# Side-chain swaps in a minibinder against a Chloroflexaceae calcium-binding protein

The binder covers a patch of short strands and loops on a calcium-binding protein from a Chloroflexaceae bacterium. Aromatic side chains lie along the strands, and the surrounding loops are rich in glycine and acidic residues. All structures and outcomes here are computed, and no binding has been measured.

Target sequence: MSEGGSRLYGGAGDDSFFLGTGDRIVGGAGDDLIFAGVGGDNVITGGSGADEFWIANAETPLQPNTITDFTVGEDVIGIGIVGTSFGDLALSEADGTTAIALGGNTLALLLGVPVSSLSATNFVFA

Starting binder, 66 residues: REKEVTVYIRVDPSITEKQLLIWARQVKKKGKPKITVPLGSPEQTPEDAKKMKKLAKKALKKVEKE

Here is the predicted structure of the unmutated complex.
């Protein structure tokens, strides 16, 4: 019987995940499409391949999501909040980790990613 | 040509129709979704998974028509 939050493994192939609150996932190999729900507090490992992390969908999450292995130049961050562009985001850095915020709400933490490595090219908006 | 995309959707009340519409638009770009709704805890039932699957399919149909 599971002791708490659930874990999901995608394995090989291009997969899509729609996460709830406090989920832990490993996308595995392939180009994966990972969506976080409003609850947030998900810990996301994309794995190999060109992954898309949609960290805000319709609304900002109640708690930040954590992305453990974002690869600059390969992976992208998706923001699905109407009318939002890169200029609306606040990016900051502490201890080698980038925090992405919108309107005073932290959307996600990108572990081990220096803020200087990011630009508009790393983001997609819907 | 349409590639199949395996989709894992969690049973969670925080997932809304608006969020599923955003997901549906992006998944449509990748291929034909094959939806799986794994149970994440003992409190969740197969009926909970069925409800979530129905909601996801509704979003996909709505995106197809728009």
């Amino acid at each position: 019987m599971s002791e708490g939050g659930s874990r999901l493994y995608g394995g090989a192939g291009d997969d899509s995940f729609f996460l709830g609150t406090g989920d832990r996932i490993v996308g595995g190999a392939g180009d994966d499409l990972i969506f976080a729900g409003v609850g947030g507090d998900n810990v996301i490992t994309g794995g190999s391949g060109a992954d898309e992390f949609w960290i805000a969908n319709a609304e900002t999450p109640l708690q930040p999501n954590t992305i453990t292995d974002f690869t600059v130049g390969e992976d992208v961050i998706g923001i699905g909040i109407v009318g939002t562009s890169f200029g609306d985001l606040a990016l900051s850095e502490a201890d080698g980790t980038t925090a992405i915020a919108l309107g005073g709400n932290t959307l996600a933490l990108l572990l081990g990613v220096p803020v200087s490595s990011l630009s508009a090219t790393n983001f997609v908006f819907a | 040509r349409e590639k199949e995309v395996t989709v894992y959707i969690r049973v969670d009340p925080s997932i809304t129709e608006k969020q599923l519409l955003i997901w549906a638009r992006q998944v449509k770009k990748k291929g034909k979704p094959k939806i799986t709704v794994p149970l994440g805890s003992p409190e969740q039932t197969p009926e909970d998974a069925k409800k979530m699957k129905k909601l996801a399919k509704k979003a996909l149909k709505k995106v197809e028509k728009e």

The binder's first strand pairs with the target backbone at S16 and F18, while its first helix lies across target F18, F35 and W54. Each trial makes one or more swaps in the baseline, the best binder so far, and is compared with it.

1. Binder I22, in the first helix, rests against target N57, A58 and G80. What does I22M do? Prediction: The stability of the complex is essentially unchanged, and the baseline stays. Methionine reaches the same residues, which suggests that this spot accepts a flexible hydrophobic chain as readily as a branched one.

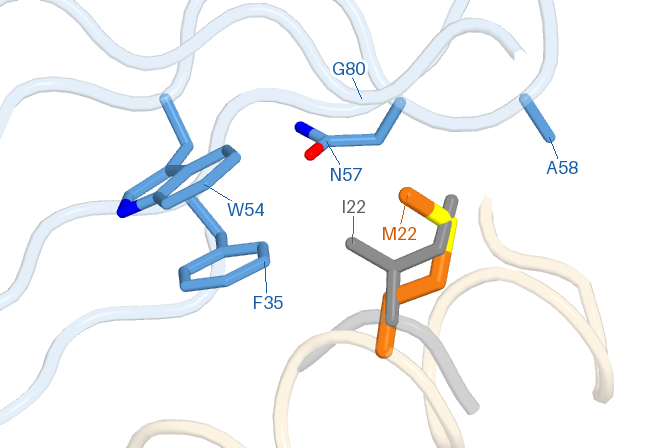
I22M near target N57, A58 and G80, with the old side chain in gray, the new one in orange and target residues in blue. Here and below, any dashes link polar atoms that lie close in one sampled model; the text counts only contacts that most of the models share.

2. Binder V7, in the first strand, leans on target S16. How does V7A fare? Prediction: The swap stabilizes the complex and enters the baseline. Alanine only grazes S16, so the contacts do not explain the gain, though valine's packing there is evidently dispensable.

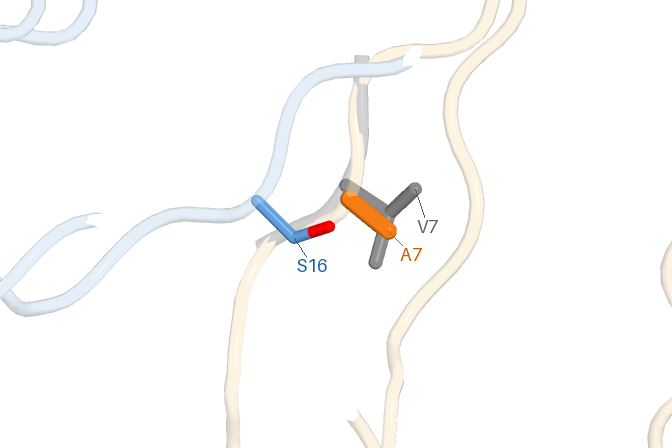
V7A beside target S16.

3. In the current baseline, binder K30 of the first helix touches target L33. What follows from K30A? Prediction: Stability hardly moves, and K30 is kept. Alanine scarcely reaches L33, so that contact probably contributes little.

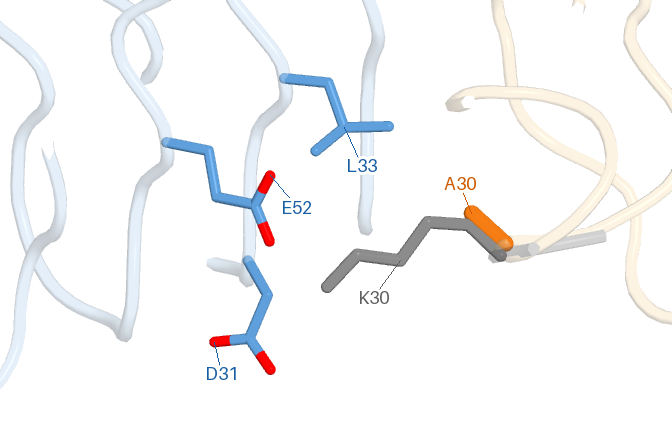
K30A with target D31, L33 and E52.

4. Binder Q19, in the first helix, lies against target F18 and N57 and hydrogen-bonds to the N57 backbone. What is the effect of Q19V? Prediction: The complex is strongly destabilized, so the swap is dropped. Valine touches both residues but cannot make the side-chain hydrogen bond, and binder R10 loses its backbone bond to target F18. The position seems to need a polar group, and valine's branching also suits a helix poorly.

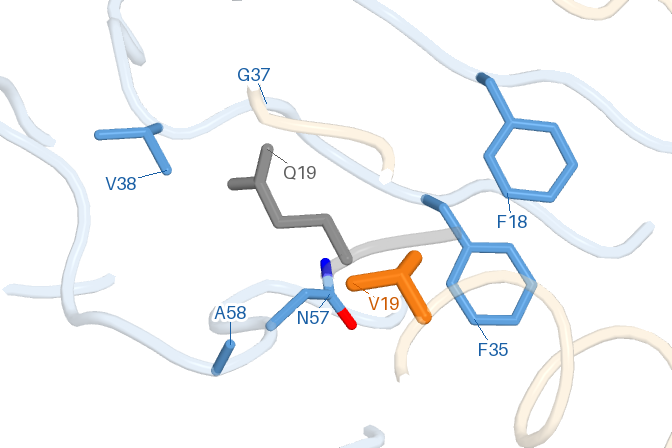
Q19V among target F18, V38, N57 and A58.

5. Binder S14, in the loop before the first helix, just brushes target V38. Does S14A make a difference? Prediction: The swap neither stabilizes nor destabilizes the complex appreciably, and the baseline stands. Alanine has no lasting target contact, and the serine hydroxyl appears to add little.

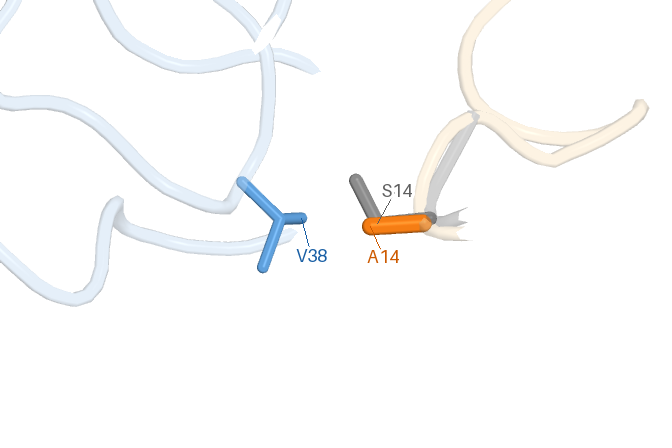
S14A near target V38.

6. Binder K3, in the loop preceding the first strand, forms a salt bridge with target D14. What happens with K3R? Prediction: The complex is about as stable as before, and K3 remains. Arginine keeps the charge but settles on no target partner, suggesting that this peripheral salt bridge is worth little.

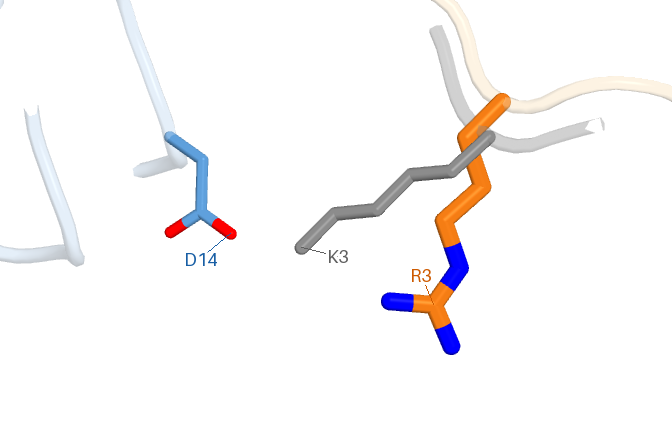
K3R near target D14.

7. Binder Q19 still touches target F18 and N57 and bonds to the N57 backbone. What does Q19N do, with the same amide on a shorter chain? Prediction: It stabilizes the complex and is carried forward. Asparagine keeps the F18 contact and the backbone bond, and adds a hydrogen bond to target E59, which binder K18 now touches too. The shorter reach probably positions the amide to serve both partners.

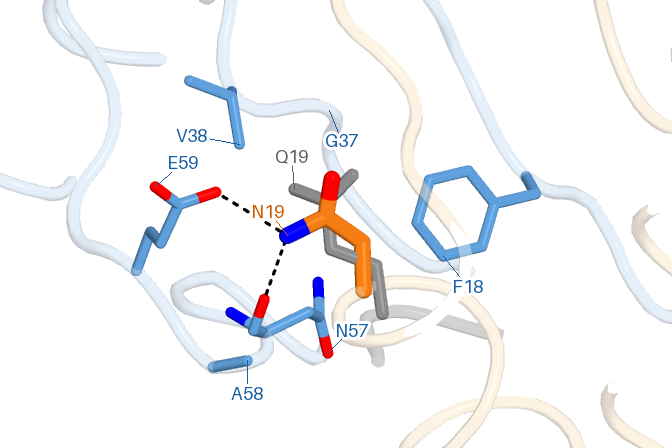
Q19N with target F18, N57 and E59.

8. Binder T6 and Y8 pair with the target strand through their backbones, and Y8 also contacts target D15 and F17. Binder I22 sits against target W54, N57, A58 and G80. How do T6V, Y8I and I22L fare together? Prediction: They destabilize the complex, and none is kept. The strand pairing survives, but I8 no longer reaches D15, L22 misses W54, and binder N19 loses its bond to target E59. Poorer packing is a plausible cause, though no single swap can be blamed.

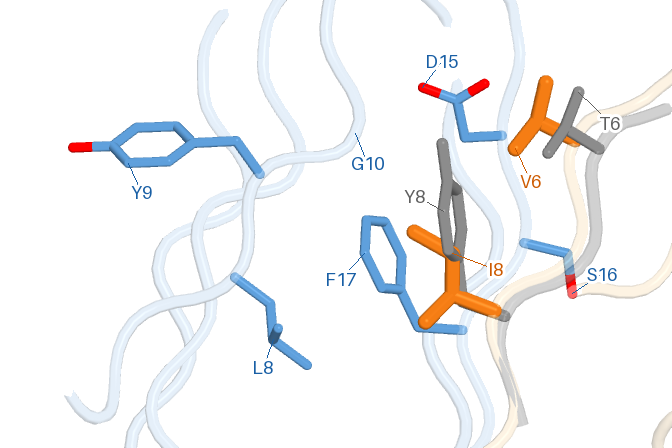
Y8I and T6V with target D15, S16 and F17.

9. Binder R10, just past the first strand, salt-bridges target D23, hydrogen-bonds to target S6 and the F18 backbone, and touches target L8 and L19. Binder Q26, in the first helix, lies on target F35 and W54, and I22 sits as before. What comes of R10L, I22M and Q26M? Prediction: A large destabilization rules the set out. L10 keeps the packing and backbone bond but loses the salt bridge and the S6 bond. M22 shifts to target F35, G80 and A126, while M26 keeps glutamine's partners. Since I22M alone was neutral on an earlier baseline, leucine facing an acid is a reasonable suspect, but Q26M or the combination could also be responsible.

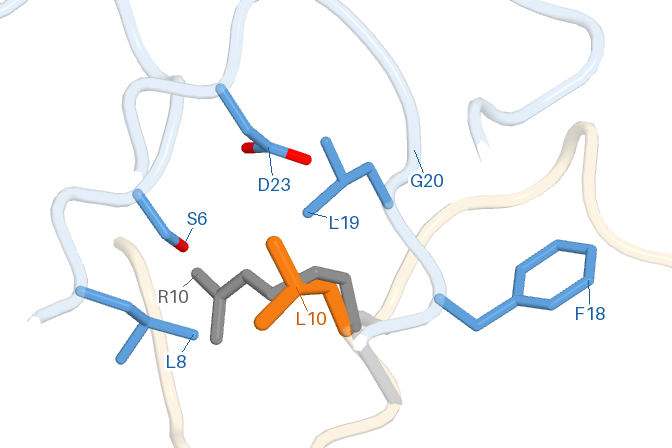
R10L with target S6, L8, L19 and D23.

10. Binder A7 only grazes target S16, while binder P46 and K57, in the second helix, have no lasting target contact. What is the result of A7T, P46E and K57E? Prediction: Together they stabilize the complex, and all three join the baseline. T7 nestles against S16 and hydrogen-bonds to it, as suits a small polar side chain beside a serine. The glutamates stay clear of the target but might affect the binder's own helix, so the credit cannot be divided.

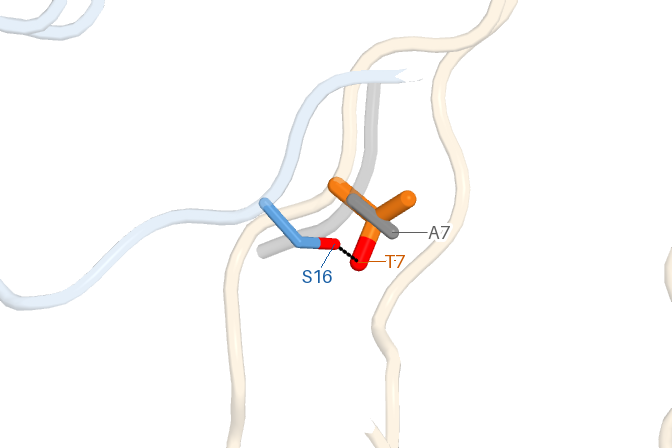
A7T beside target S16.

11. Binder N19 touches target F18 and hydrogen-bonds to target E59 and the N57 backbone. What does N19Q do in this new setting? Prediction: Restoring glutamine destabilizes the complex, so N19 stays. Q19 touches F18 and N57 but makes neither hydrogen bond. As in trial 7, the length of the chain seems to matter along with its amide.

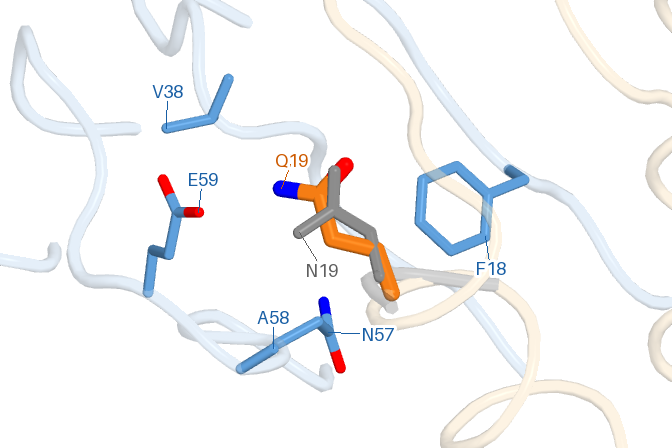
N19Q with target F18, N57 and E59.

12. Binder Y8 lies against target L8 and F17, and its backbone bonds to target S16 and F18. How does the complex respond to Y8G? Prediction: It is greatly destabilized, and Y8 is retained. The binder shifts on the target, with G8 barely meeting F18 and the backbone bonds at this position gone. Glycine removes the ring and makes the strand more flexible, which probably undermines the pairing that isoleucine preserved in trial 8.

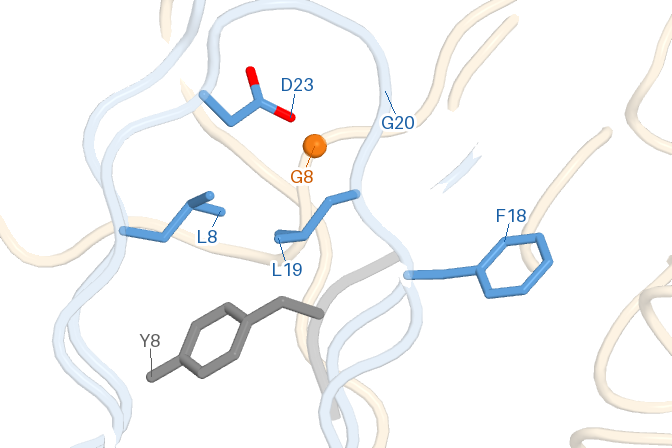
Y8G with target L8, F18 and L19, the old binder laid onto the new pose.

13. Binder D12, in the loop after the first strand, touches target G20 and hydrogen-bonds to both the backbone and side chain of target T21. Binder Q26 rests on target F35 and W54, and binder loop residue S41 brushes target E3. What do D12R, Q26R and S41D do? Prediction: The combination sharply destabilizes the complex and is discarded. R12 abandons T21 for target S6, L19 and D23, R26 trades F35 for target L33 and E52, and D41 has no steady partner. Both arginines form salt bridges, yet the binder shifts and its Y8 leaves target F17. The new charge pairs may come at the expense of the original fit, although the swaps cannot be judged separately.

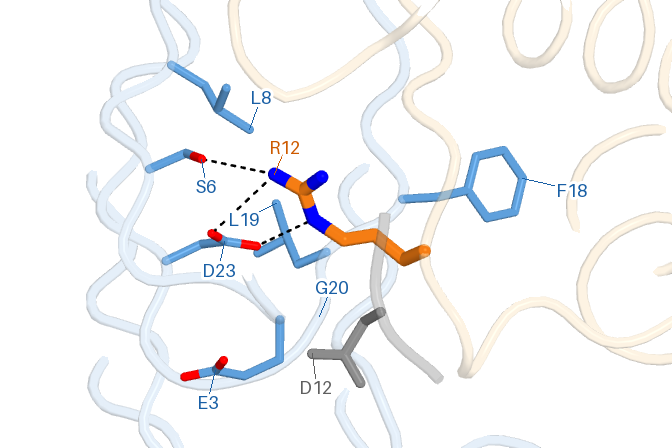
D12R with target S6, L19, G20 and D23.

14. Binder I15, in the loop leading into the first helix, sits on target F18. What is the effect of I15Y? Prediction: Stability falls steeply, and the baseline keeps I15. Tyrosine touches target F18 and L19 and hydrogen-bonds to their backbones, but binder T7 loses its bond to target S16 and binder R10 leaves L19. The larger ring probably crowds its neighbours, costing more than its new bonds repay.

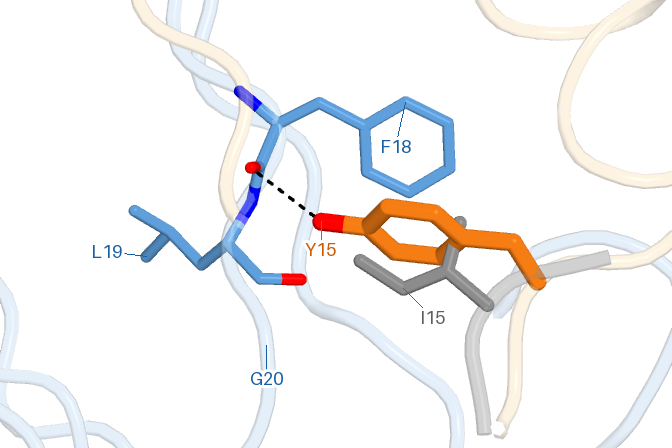
I15Y with target F18, L19 and G20.

15. Binder W23, in the first helix, lies against target F18 and F35 and hydrogen-bonds to target S16. How does W23L fare? Prediction: The swap heavily destabilizes the complex and is set aside. Leucine touches both phenylalanines but cannot bond to S16, and binder T7 and N19 lose their hydrogen bonds to the target as well. Tryptophan's broad ring and its NH group likely hold this region in place.

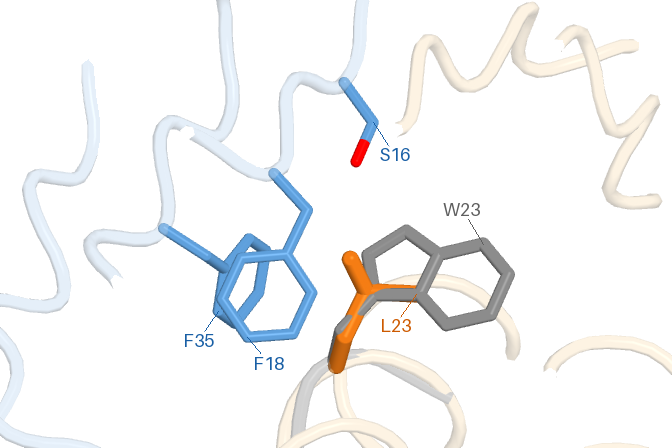
W23L with target S16, F18 and F35.

16. Binder Q26 rests on the rings of target F35 and W54. What does Q26N do? Prediction: Shortening this side chain destabilizes the complex, so Q26 stays. Asparagine meets the same rings, but binder N19 loses both its hydrogen bonds and binder I22 leaves target A58. The shorter chain may make the helix sit differently against the target.

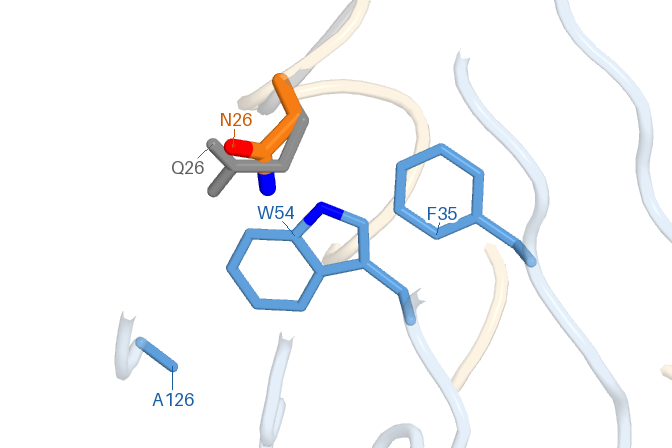
Q26N with target F35 and W54.

17. Binder D12 touches target G20 and hydrogen-bonds to target T21. What follows from D12T? Prediction: The complex is destabilized, and D12 is kept. Threonine stays against G20 but makes no bond to T21, a partner that arginine also lost in trial 13. Aspartate's short carboxylate seems well placed to accept hydrogen bonds from this target loop.

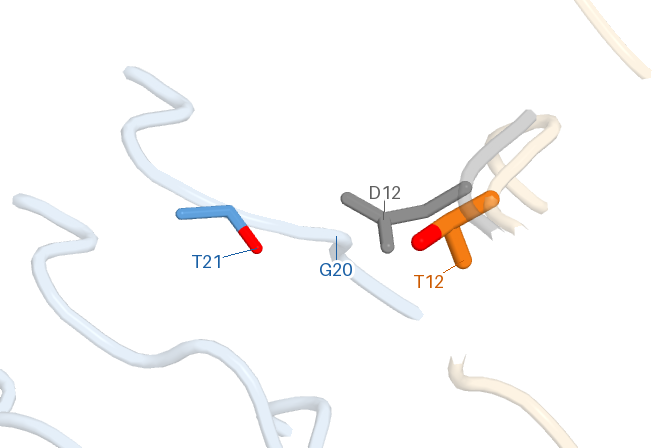
D12T with target G20 and T21.

18. Binder I22 contacts target W54, N57, A58 and G80. What happens with I22T? Prediction: Threonine destabilizes the complex and is not adopted. It touches target F35, W54 and N57 but no longer reaches A58 or G80. Given that methionine was tolerated in trial 1, hydrophobic bulk probably matters more here than branching.

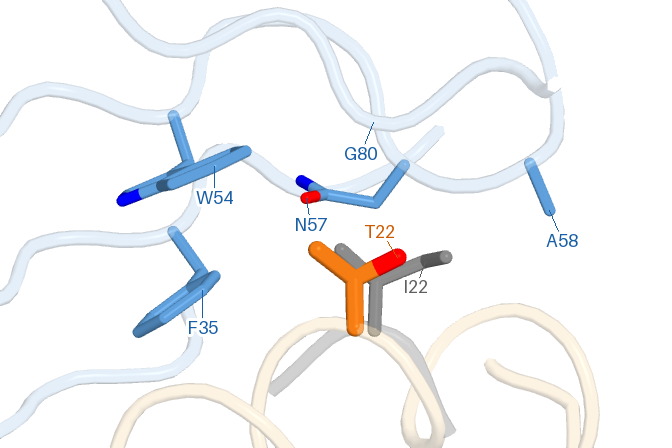
I22T among target F35, W54, N57, A58 and G80.

19. Binder V27, in the first helix, makes only glancing contact with target S16 and L33. What does V27K do? Prediction: The complex is severely destabilized, and V27 remains. Lysine touches those residues just as lightly, and binder N19 loses its bond to target E59. These contacts do not explain so large an effect, though a charge here might disturb the binder's own packing.

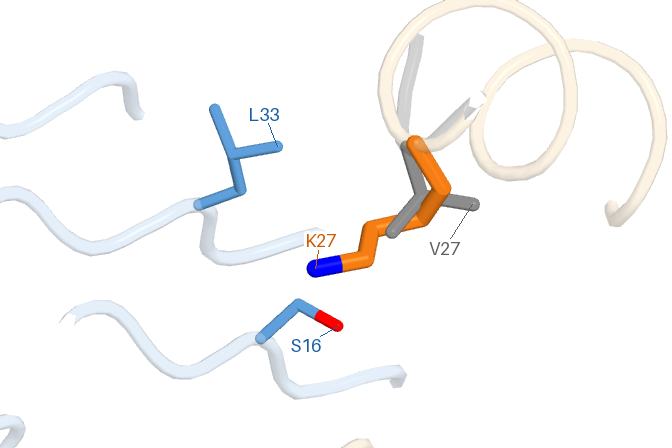
V27K with target S16 and L33.

The best design overall is the baseline from trial 10. It differs from the start by V7T, Q19N, P46E and K57E, and is predicted to form a much more stable complex, with a confidently modelled interface.

Final binder: REKEVTTYIRVDPSITEKNLLIWARQVKKKGKPKITVPLGSPEQTEEDAKKMKKLAEKALKKVEKE

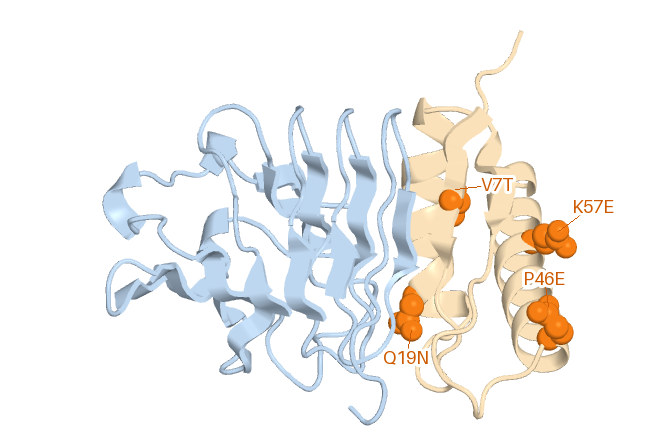
The final complex, with the target in pale blue, the binder in pale orange and the side chains that differ from the start as orange spheres.

The predictions favor a binder that pairs a strand with the target backbone at S16 and F18 and covers the neighbouring aromatic surface. Binder I9, I15, N19, L20 and W23 gather around target F18. The preferred side chains are tyrosine at binder position 8, a compact hydrophobe at 15, isoleucine or methionine at 22, tryptophan at 23, glutamine at 26 and valine at 27.

Around that core, the models favor well-placed polar groups: binder N19 for target N57 and E59, and binder D12 for target T21. Binder R10 facing target D23 and binder T7 beside target S16 also look suitable, although neither was tested alone. Binder positions 3, 14 and 30 tolerate the swaps tried.

The predictions argue against glycine at binder position 8, threonine at 12 or 22, tyrosine at 15, valine or glutamine at 19, leucine at 23, asparagine at 26 and lysine at 27. They also discourage adding salt bridges or hydrogen bonds where these displace the existing fit.